# Design review of a nanobody against a MarR family regulator

The target was a DNA-binding MarR family transcriptional regulator from Pseudonocardiaceae: MKPIGYYLKHLDTLINQSFDRALSDTDLTRRHWQLLNEARNGTLPDDPLVPDLVNRGWVAEGTLTPAGEAAFAATQTRVDTVRTALMGDLTVEEYTATVATLAKMAANLEKAHS

The starting binder was a nanobody (VHH) of 125 residues: QVQLVESGGGLVQPGGSLRLSCAASGFTFSKFAMNWVRQPPGKGLEWVSDINAKGNSKTYADSVEGRFTIIRDNDKKMVYLQMTSLKTEDTAVYYCARGFGGGGGYYYLFPFDYEGQGTQVTVSS

Backbone model:
């Protein structure tokens, strides 16, 4: 069993690689996906990729257009392949307990830094 | 504390309908996207549907598109999943999940909490 720092770094690398593979036959990146989510929730930040989303007709006035909604849905289907691969045969309980434990560790360090 | 409580599951025949409910508490519900996910018997977690914070943007997994409708009521802090034309492959425990909230930064693949046992849907003749 390797230490926690190994798994945190390695899993982040693998998740990024999985996004790259899921989006490989598109010209979209993980950052495009993040910005589509932000636009969908009305929280689109000032980002160098926003003009690209506007030029594609996906974003207007900081929110998704109908074409943007379609692009979001298609991208989400691809991202779901990453979710499916990551989960494998993990249960909801195993996933949730992992996230809760990581959140507690982060909260402990945040408290220690205050 | 964030709490999500699912209900409305049951036994139905193929072609039938059910409406699942999710009651949310312990957070500013109207600021978060909400999801339905399911776990079929002996299988991993499968994403089903989501709805943005305002309720005007909805997406669905290909396997349920056209049959399921996600709805939210921000005043009542409720999420619903209206299921129609149910198939045996829809048999699963269904969970609602709080999605990623607003703000920039990194999005997790399953950025959500599970706060209950889920609700069992069984589609069988």
């Amino acid at each position: 069993m390797k230490p926690i720092g190994y798994y945190l770094k390695h899993l982040d690398t693998l998740i990024n690689q999985s996004f790259d593979r899921a989006l490989s036959d598109t010209d979209l990146t993980r950052r495009h996906w993040q910005l589509l989510n932000e636009a969908r929730n009305g929280t689109l930040p000032d980002d160098p990729l926003v003009p690209d989303l506007v030029n594609r007709g996906w974003v207007a006035e900081g929110t998704l257009t109908p074409a943007g909604e379609a692009a979001f849905a298609a991208t989400q289907t691809r991202v779901d392949t990453v979710r499916t691969a990551l989960m494998g045969d993990l249960t909801v309980e195993e996933y949730t307990a992992t996230v809760a434990t990581l959140a507690k560790m982060a909260a402990n360090l945040e408290k220690a830094h205050s | 504390q964030v709490q999500l409580v699912e209900s409305g599951g049951g036994l139905v025949q193929p072609g039938g309908s059910l409406r699942l409910s999710c009651a949310a508490s312990g957070f500013t519900f109207s600021k978060f996207a909400m999801n339905w996910v399911r776990q079929p018997p002996g299988k991993g977690l499968e994403w089903v549907s989501d709805i943005n914070a305002k309720g005007n943007s909805k997406t669905y997994a290909d396997s349920v598109e056209g049959r399921f409708t996600i709805i939210r009521d921000n005043d009542k802090k409720m999420v619903y999943l209206q299921m129609t034309s149910l198939k045996t492959e829809d048999t699963a425990v269904y969970y609602c999940a709080r999605g990623f909230g607003g703000g920039g930064g990194y999005y997790y693949l399953f950025p959500f909490d599970y706060e209950g046992q889920g609700t069992q849907v069984t589609v069988s003749s």

The site on the target was almost entirely helical. It included a largely polar stretch from R30 to T43, a mixed surface from E69 to R83, and hydrophobic residues such as I15, F19, L86, M87, V92 and Y95.

All structures and binding effects here were computed, so they are plausible estimates and not measurements. Numbering is sequential along each chain and follows no antibody scheme. Swapped residues always belong to the binder, and "the long loop" means its stretch from 99 to 114. Each mutant was made from the working design, the best one up to that point.

1. D50->N/F110->E/Y114->N removed a charge from CDR2 and two aromatic rings from the long loop. The starting design could not be placed reliably on the target, so the old contacts were unknown. When evaluated, the swaps hurt predicted binding. The mutant's placement was also uncertain, leaving no structural explanation.

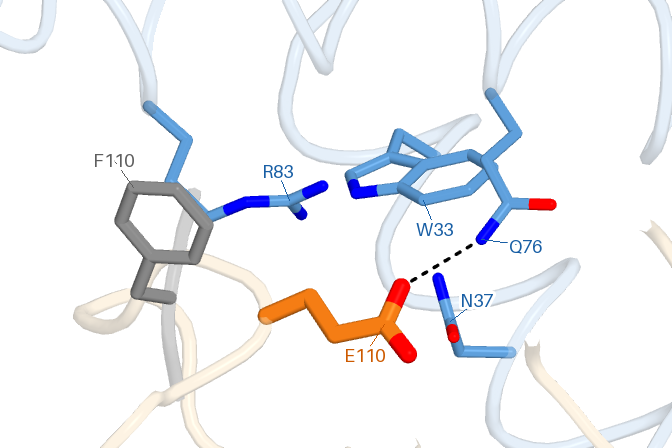
F110->E near target W33, N37, Q76 and R83, with the old binder overlaid on the new pose, the old side chain gray, the new one orange and target residues blue. Only one of the repeated predictions is pictured each time, with dashes for its possible hydrogen bonds; the text follows the consensus of the predictions, so the two can differ.

2. S57->F put a large aromatic ring in place of a small CDR2 hydroxyl with no known partner. Predicted affinity fell relative to the working design. No dependable binding geometry emerged to show why.

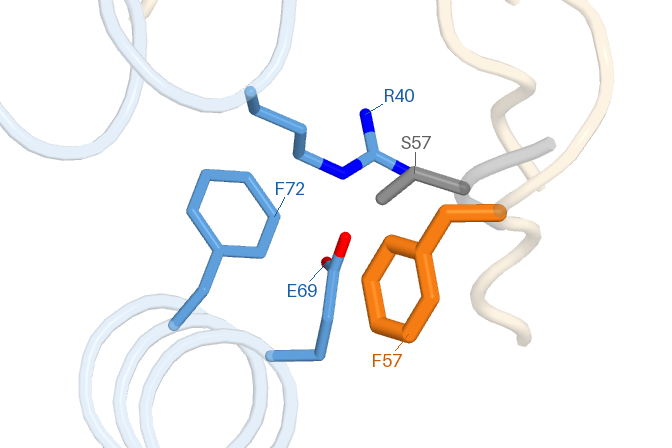
S57->F with target R40, E69 and F72.

3. D50->S/T59->V/Y107->H removed a charge and a hydroxyl-bearing side chain from CDR2 and put a smaller ring in the long loop. The prediction placed this mutant below the working design. Contacts were uncertain before and after, and no single swap could be blamed.

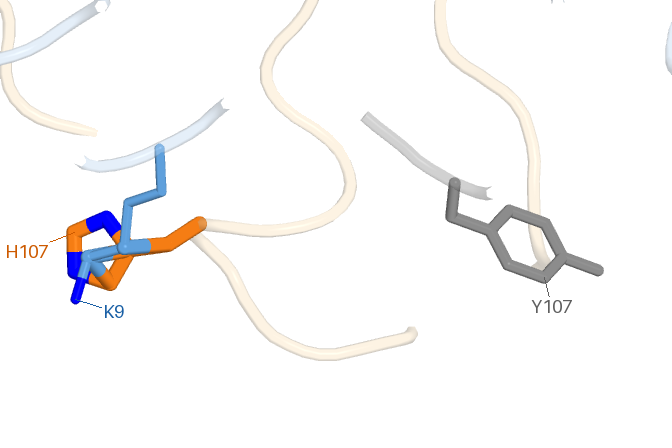
Y107->H near target K9, with the old binder overlaid on the new pose.

4. S57->P/Y106->L/L109->I constrained the CDR2 backbone and reshaped two long-loop side chains, none with established contacts. Carrying these swaps, the nanobody was expected to bind more weakly than the working design. It still had no convincing position on the target.

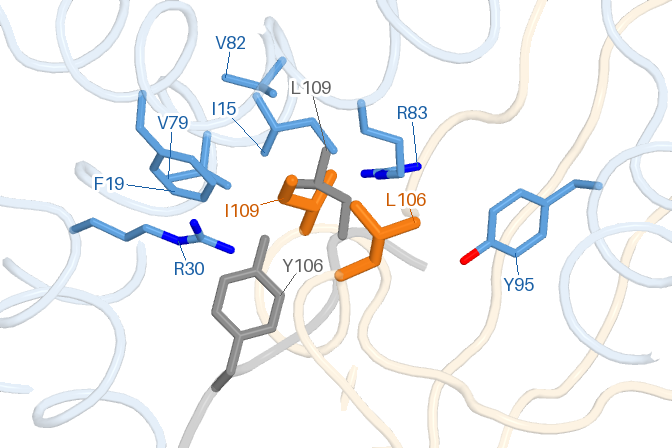
L109->I and Y106->L with target I15, F19, R30, V79, V82, R83 and Y95.

5. S57->Y/T59->Y/G105->S replaced two small CDR2 residues with tyrosines and gave a long-loop glycine a side chain. For modelled binding, the combination was harmful. Every replacement of S57 so far had been part of a loss, though the structures were too uncertain to supply a cause.

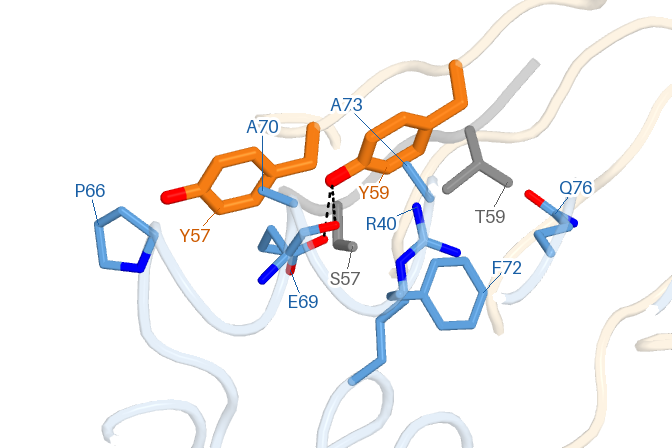
T59->Y and S57->Y with target R40, P66, E69, A70, F72, A73 and Q76.

6. N52->W/Y106->D/Y107->V added a bulky ring to CDR2 and took two from the long loop, again at positions with unknown partners. Judged against the working design, the mutant's predicted hold was looser. Its placement remained unresolved, as did the reason.

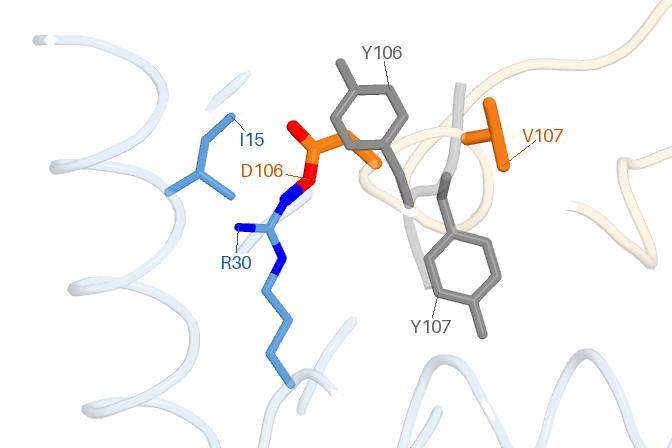
Y106->D and Y107->V near target I15 and R30, with the old binder overlaid on the new pose.

7. A33->E/A53->L/F110->G put an acid in CDR1, enlarged a CDR2 side chain and removed a long-loop ring. None of the old residues had assignable contacts. On evaluation, the swaps helped predicted binding, and the mutant became the working design. An interface could now be read: E33 formed a salt bridge with target R40 and a hydrogen bond to target N41, while L53 lay against that asparagine and made a backbone hydrogen bond to it. G110 only grazed target R83, M87 and Y95. The charge pair may have anchored the binder, and losing the ring may have let the loop settle, but neither effect was isolated.

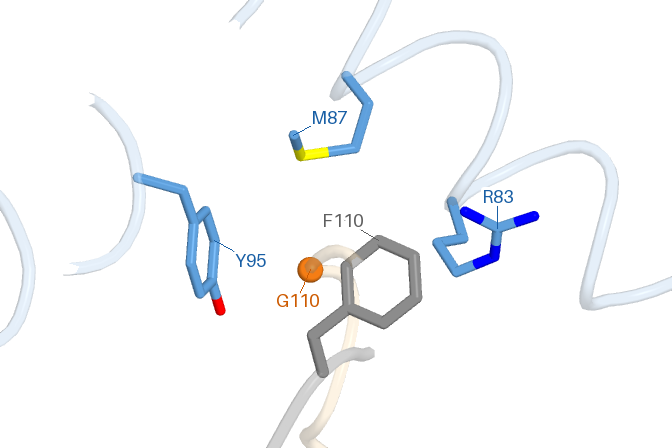
F110->G with target R83, M87 and Y95.

8. F112->Y added a hydroxyl to a long-loop ring that had no consistent contact. Predicted affinity stayed about level, and the swap was not kept. Y112 rested against target R83 and hydrogen-bonded to it. Binder Y114 gained packing with target V92 while binder L109 lost it with target L86, so gains and losses may have cancelled.

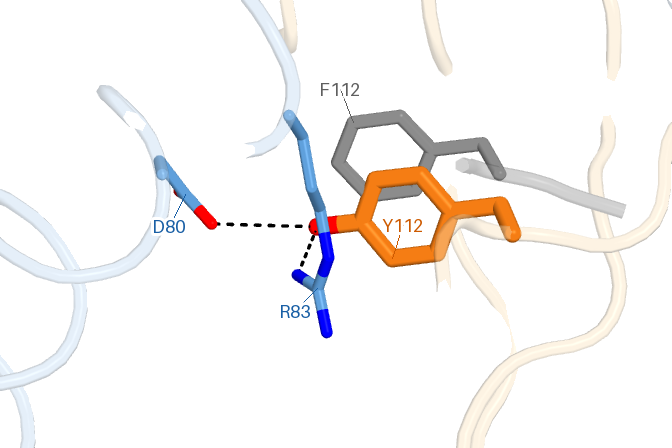
F112->Y near target D80 and R83, with the old binder overlaid on the new pose.

9. Y107->D/F112->Y/D113->L changed three long-loop residues, none of which steadily engaged the target. The prediction placed the mutant far above the working design, which it replaced. D107 made a salt bridge with target R30, a hydrogen bond to target Q34 and a backbone hydrogen bond to target W33. Y112 hydrogen-bonded to target D80 and lay against target R83, L113 brushed target V92 and T96, and binder Y106 lost its packing with target Q34. Since F112->Y alone had changed little, pairing an acid with the arginine was the likeliest source of the gain, although removing D113 could also have mattered.

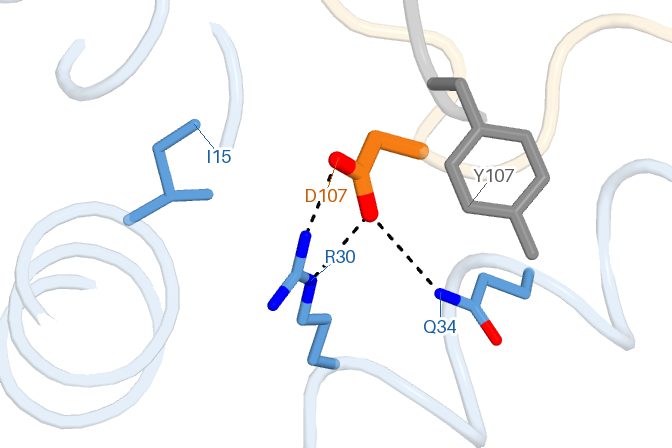
Y107->D with target I15, R30 and Q34.

10. Y112->K put a positive charge where the tyrosine had contacted target D80 and R83. Carrying it, the nanobody was predicted to be a weaker binder than the working design. The lysine ended up near target R83, so repulsion between like charges probably outweighed any attraction to the nearby acid. Binder T59 also lost its packing with target Q76.

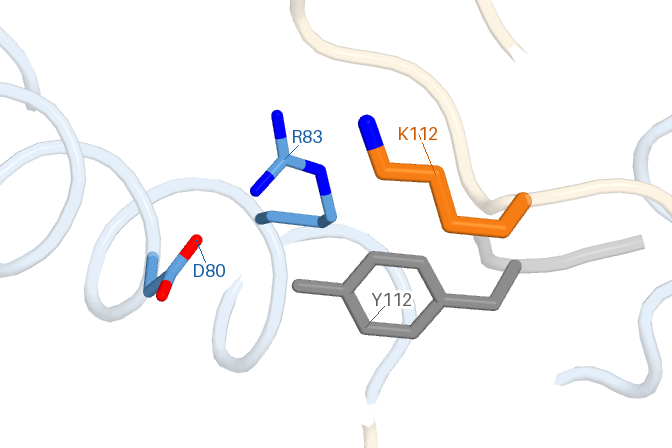
Y112->K with target D80 and R83.

11. Y108->T/L109->I/P111->V altered the middle of the long loop. Y108 had contacted target W33, Q34, N37 and E38; L109 had packed against target I15, V82, R83 and L86; and P111 had covered target M87, V92 and Y95. For modelled binding, the set was very harmful. T108 made only a backbone hydrogen bond to target R83, V111 had no lasting contact, and binder Y112 lost its bond to target D80. I109 kept the leucine's partners and added target F19, which made the other two swaps the likelier causes.

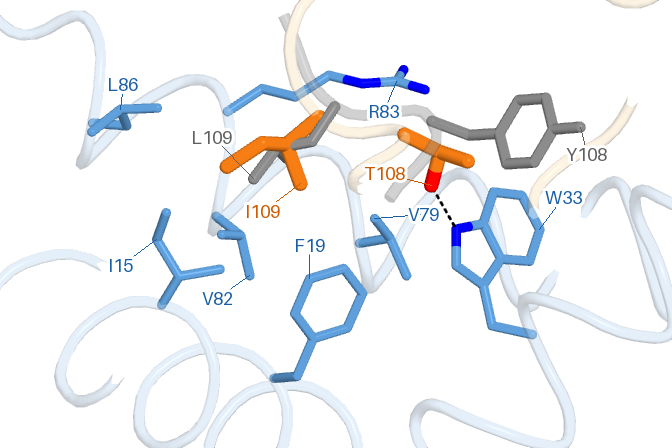
L109->I and Y108->T with target I15, F19, W33, V79, V82, R83 and L86.

12. F32->Y/Y106->S/G110->L changed a CDR1 residue with no steady contact and two loop residues with faint ones, Y106 to target Q34 and G110 to target R83 and Y95. Against the working design, the predicted hold was far looser. Y32 and S106 engaged nothing consistently, while L110 reached target I15 and the binder shifted. Its framework residues L45 and Y95 met target V92, and its T59 stopped packing with target Q76. Bulk at 110 may have forced a poorer fit.

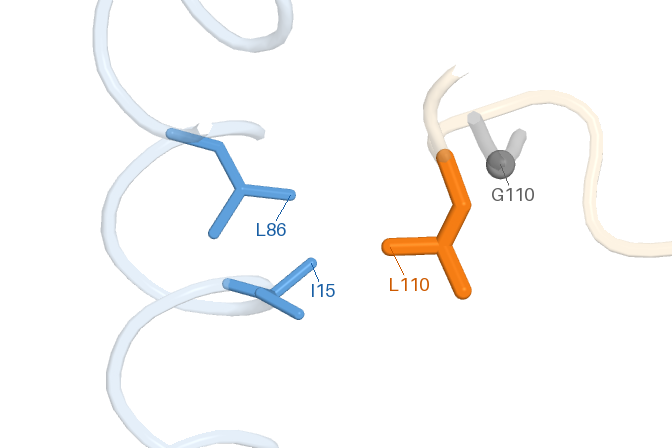
G110->L near target I15 and L86, with the old binder overlaid on the new pose.

13. N52->G/N56->G/S57->N reworked CDR2. N52 and S57 had both packed against target R40 and hydrogen-bonded to it, and S57 had also bonded to target E69, which N56 only grazed. When evaluated, the swaps badly hurt predicted binding. The binder could no longer be placed reliably, suggesting that this polar network helped fix its whole orientation.

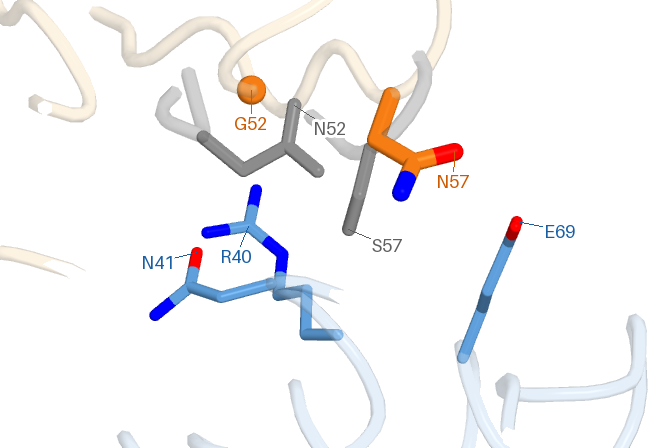
S57->N and N52->G with target R40, N41 and E69.

14. Y108->W enlarged the loop ring that had lain across target W33, Q34, N37 and E38. Predicted affinity stayed about level, and the tyrosine was retained. W108 had no stable contact, and binder Y112 lost its bond to target D80. The contacts did not explain this tolerance, but it shifted suspicion for mutant 11 toward the lost proline.

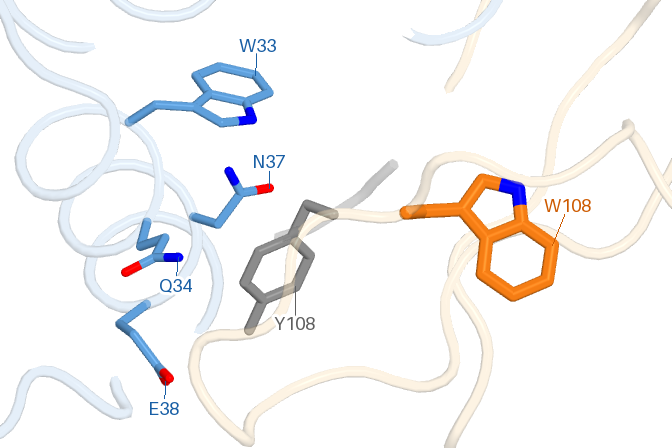
Y108->W with target W33, Q34, N37 and E38.

15. Y106->G removed a loop ring that had only brushed target Q34. The prediction placed it above the working design, and it was carried forward. G106 lightly touched target Q34 and E38. Binder L109 gained a backbone hydrogen bond to target Y95 but left target V82, and binder Y112 lost its bond to target D80. Glycine's flexibility plausibly let the loop seat better, at the cost of a ring that did little.

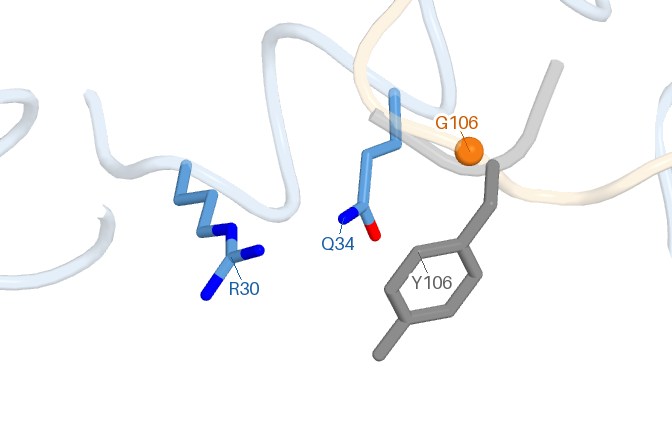
Y106->G with target R30 and Q34.

16. L53->A/G106->F/D107->Y trimmed the CDR2 leucine on target N41 and put rings at the lightly engaged G106 and at D107, which had contacted target F19, R30, W33 and Q34. With these swaps, the nanobody was expected to bind far more weakly than the working design. F106 packed against target R30, W33 and Q34, but A53 and Y107 made only glancing contacts, and binder G103 lost its backbone bonds to target E38 and T43. The new aromatic packing apparently could not make up for the salt bridge and other lost contacts.

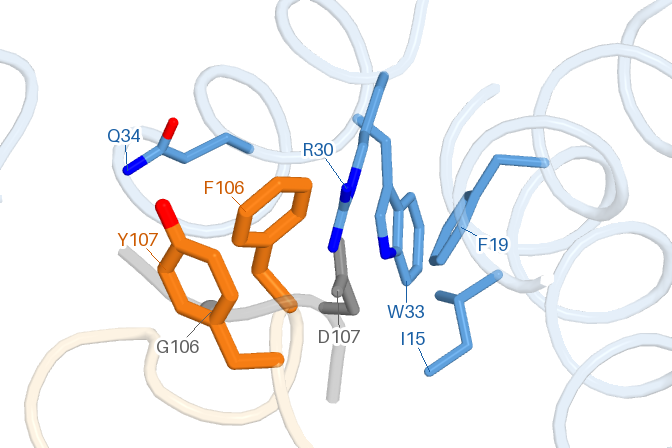
D107->Y and G106->F with target I15, F19, R30, W33 and Q34.

17. G110->F/P111->A/Y112->F changed three consecutive loop residues. G110 had skimmed the target, P111 had covered target M87, V92 and Y95, and Y112 had rested on target R83. For modelled binding, the combination was very harmful. F110 reached target I15, L86 and Y95 and F112 kept the arginine contact, but A111 held nothing steadily, and binder D107 lost its contacts with target F19, W33 and Q34. Added bulk, loss of the proline or both probably rearranged the loop.

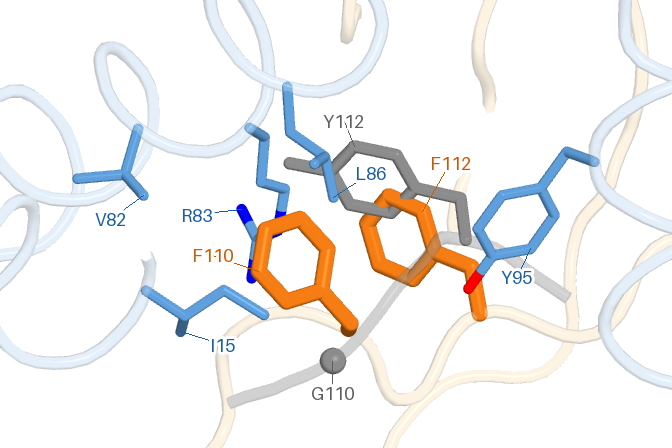
G110->F and Y112->F near target I15, V82, R83, L86 and Y95, with the old binder overlaid on the new pose.

18. E33->Y/L53->A/G106->Y replaced the CDR1 acid paired with target R40, the leucine on target N41 and the glycine beside target Q34 and E38. Compared with the working design, the predicted hold was far looser. Y33 hydrogen-bonded to target N37 and N41, A53 scarcely reached the latter, and Y106 packed against target Q34. The missing salt bridge was a likely cause, though the mutant also gave up the leucine's packing and reversed a favorable swap at 106.

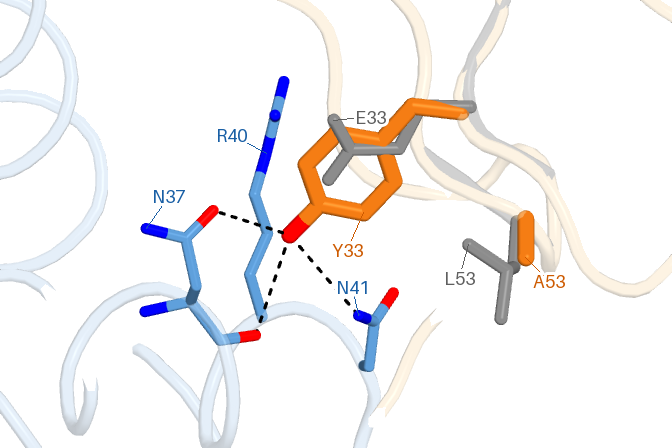
E33->Y and L53->A with target N37, R40 and N41.

19. K58->T/G102->A/L109->I changed a CDR2 lysine grazing target R40, a loop glycine grazing target E38, N41 and T43, and the leucine contacting target F19, R83, L86 and Y95. On evaluation, the swaps neither clearly helped nor hurt predicted binding, and they were not kept. T58 stayed peripheral, A102 had no steady partner, and I109 retained only target F19. Binder G103 lost its backbone bonds, while binder Y108 gained packing with target W33 and Q34, which may have compensated.

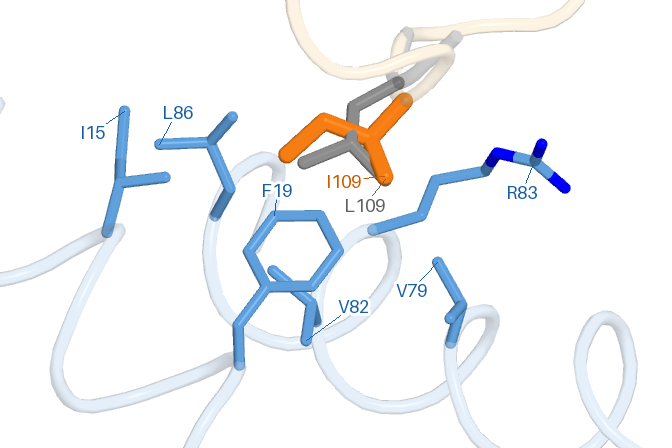
L109->I with target I15, F19, V79, V82, R83 and L86.

The best design overall was mutant 15, carrying A33->E/A53->L/Y106->G/Y107->D/F110->G/F112->Y/D113->L. Its interface was modelled with confidence, and its predicted binding was far better than that of the starting design.

Its sequence was: QVQLVESGGGLVQPGGSLRLSCAASGFTFSKFEMNWVRQPPGKGLEWVSDINLKGNSKTYADSVEGRFTIIRDNDKKMVYLQMTSLKTEDTAVYYCARGFGGGGGGDYLGPYLYEGQGTQVTVSS

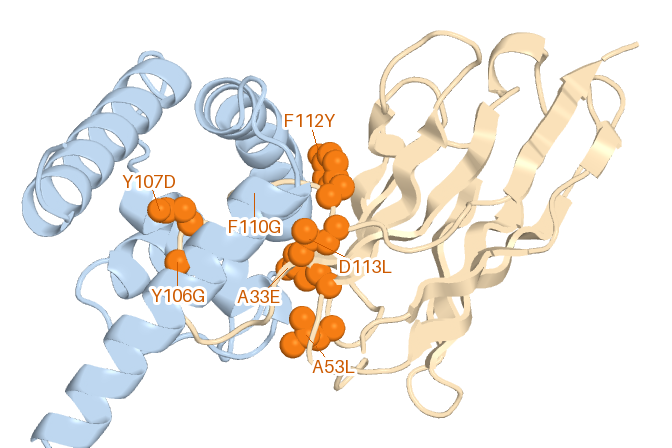
The final complex, with the target pale blue, the binder pale orange and the side chains that differ from the start as orange spheres.

The predictions favored a binder that met two target arginines with acids, E33 at target R40 and D107 at target R30. Each acid arrived in an improved mutant and left in a much poorer one, though always alongside other swaps. Around target R40, the preferred CDR2 was compact and polar: D50 supplied another salt bridge, and N52 and S57 supplied hydrogen bonds. Binder L53 covered target N41, and binder T59 lay against target F72, A73 and Q76.

In the long loop, the predictions favored glycine at 106 and 110, an aliphatic side chain at 109 against target F19, and proline at 111 over target M87, V92 and Y95. Aromatic residues suited 108, where tyrosine and tryptophan fared alike, and 112, which lay beside target R83. The hydrogen bond from 112 to target D80 appeared dispensable.

The predictions disfavored lysine at 112 and phenylalanine at 57, along with combinations that put bulk at 110, removed P111 or either acid, or disrupted the CDR2 network. Several poor mutants gained new hydrophobic contacts, so added packing was a weak guide unless the charge pairs and the seating of the loop were preserved.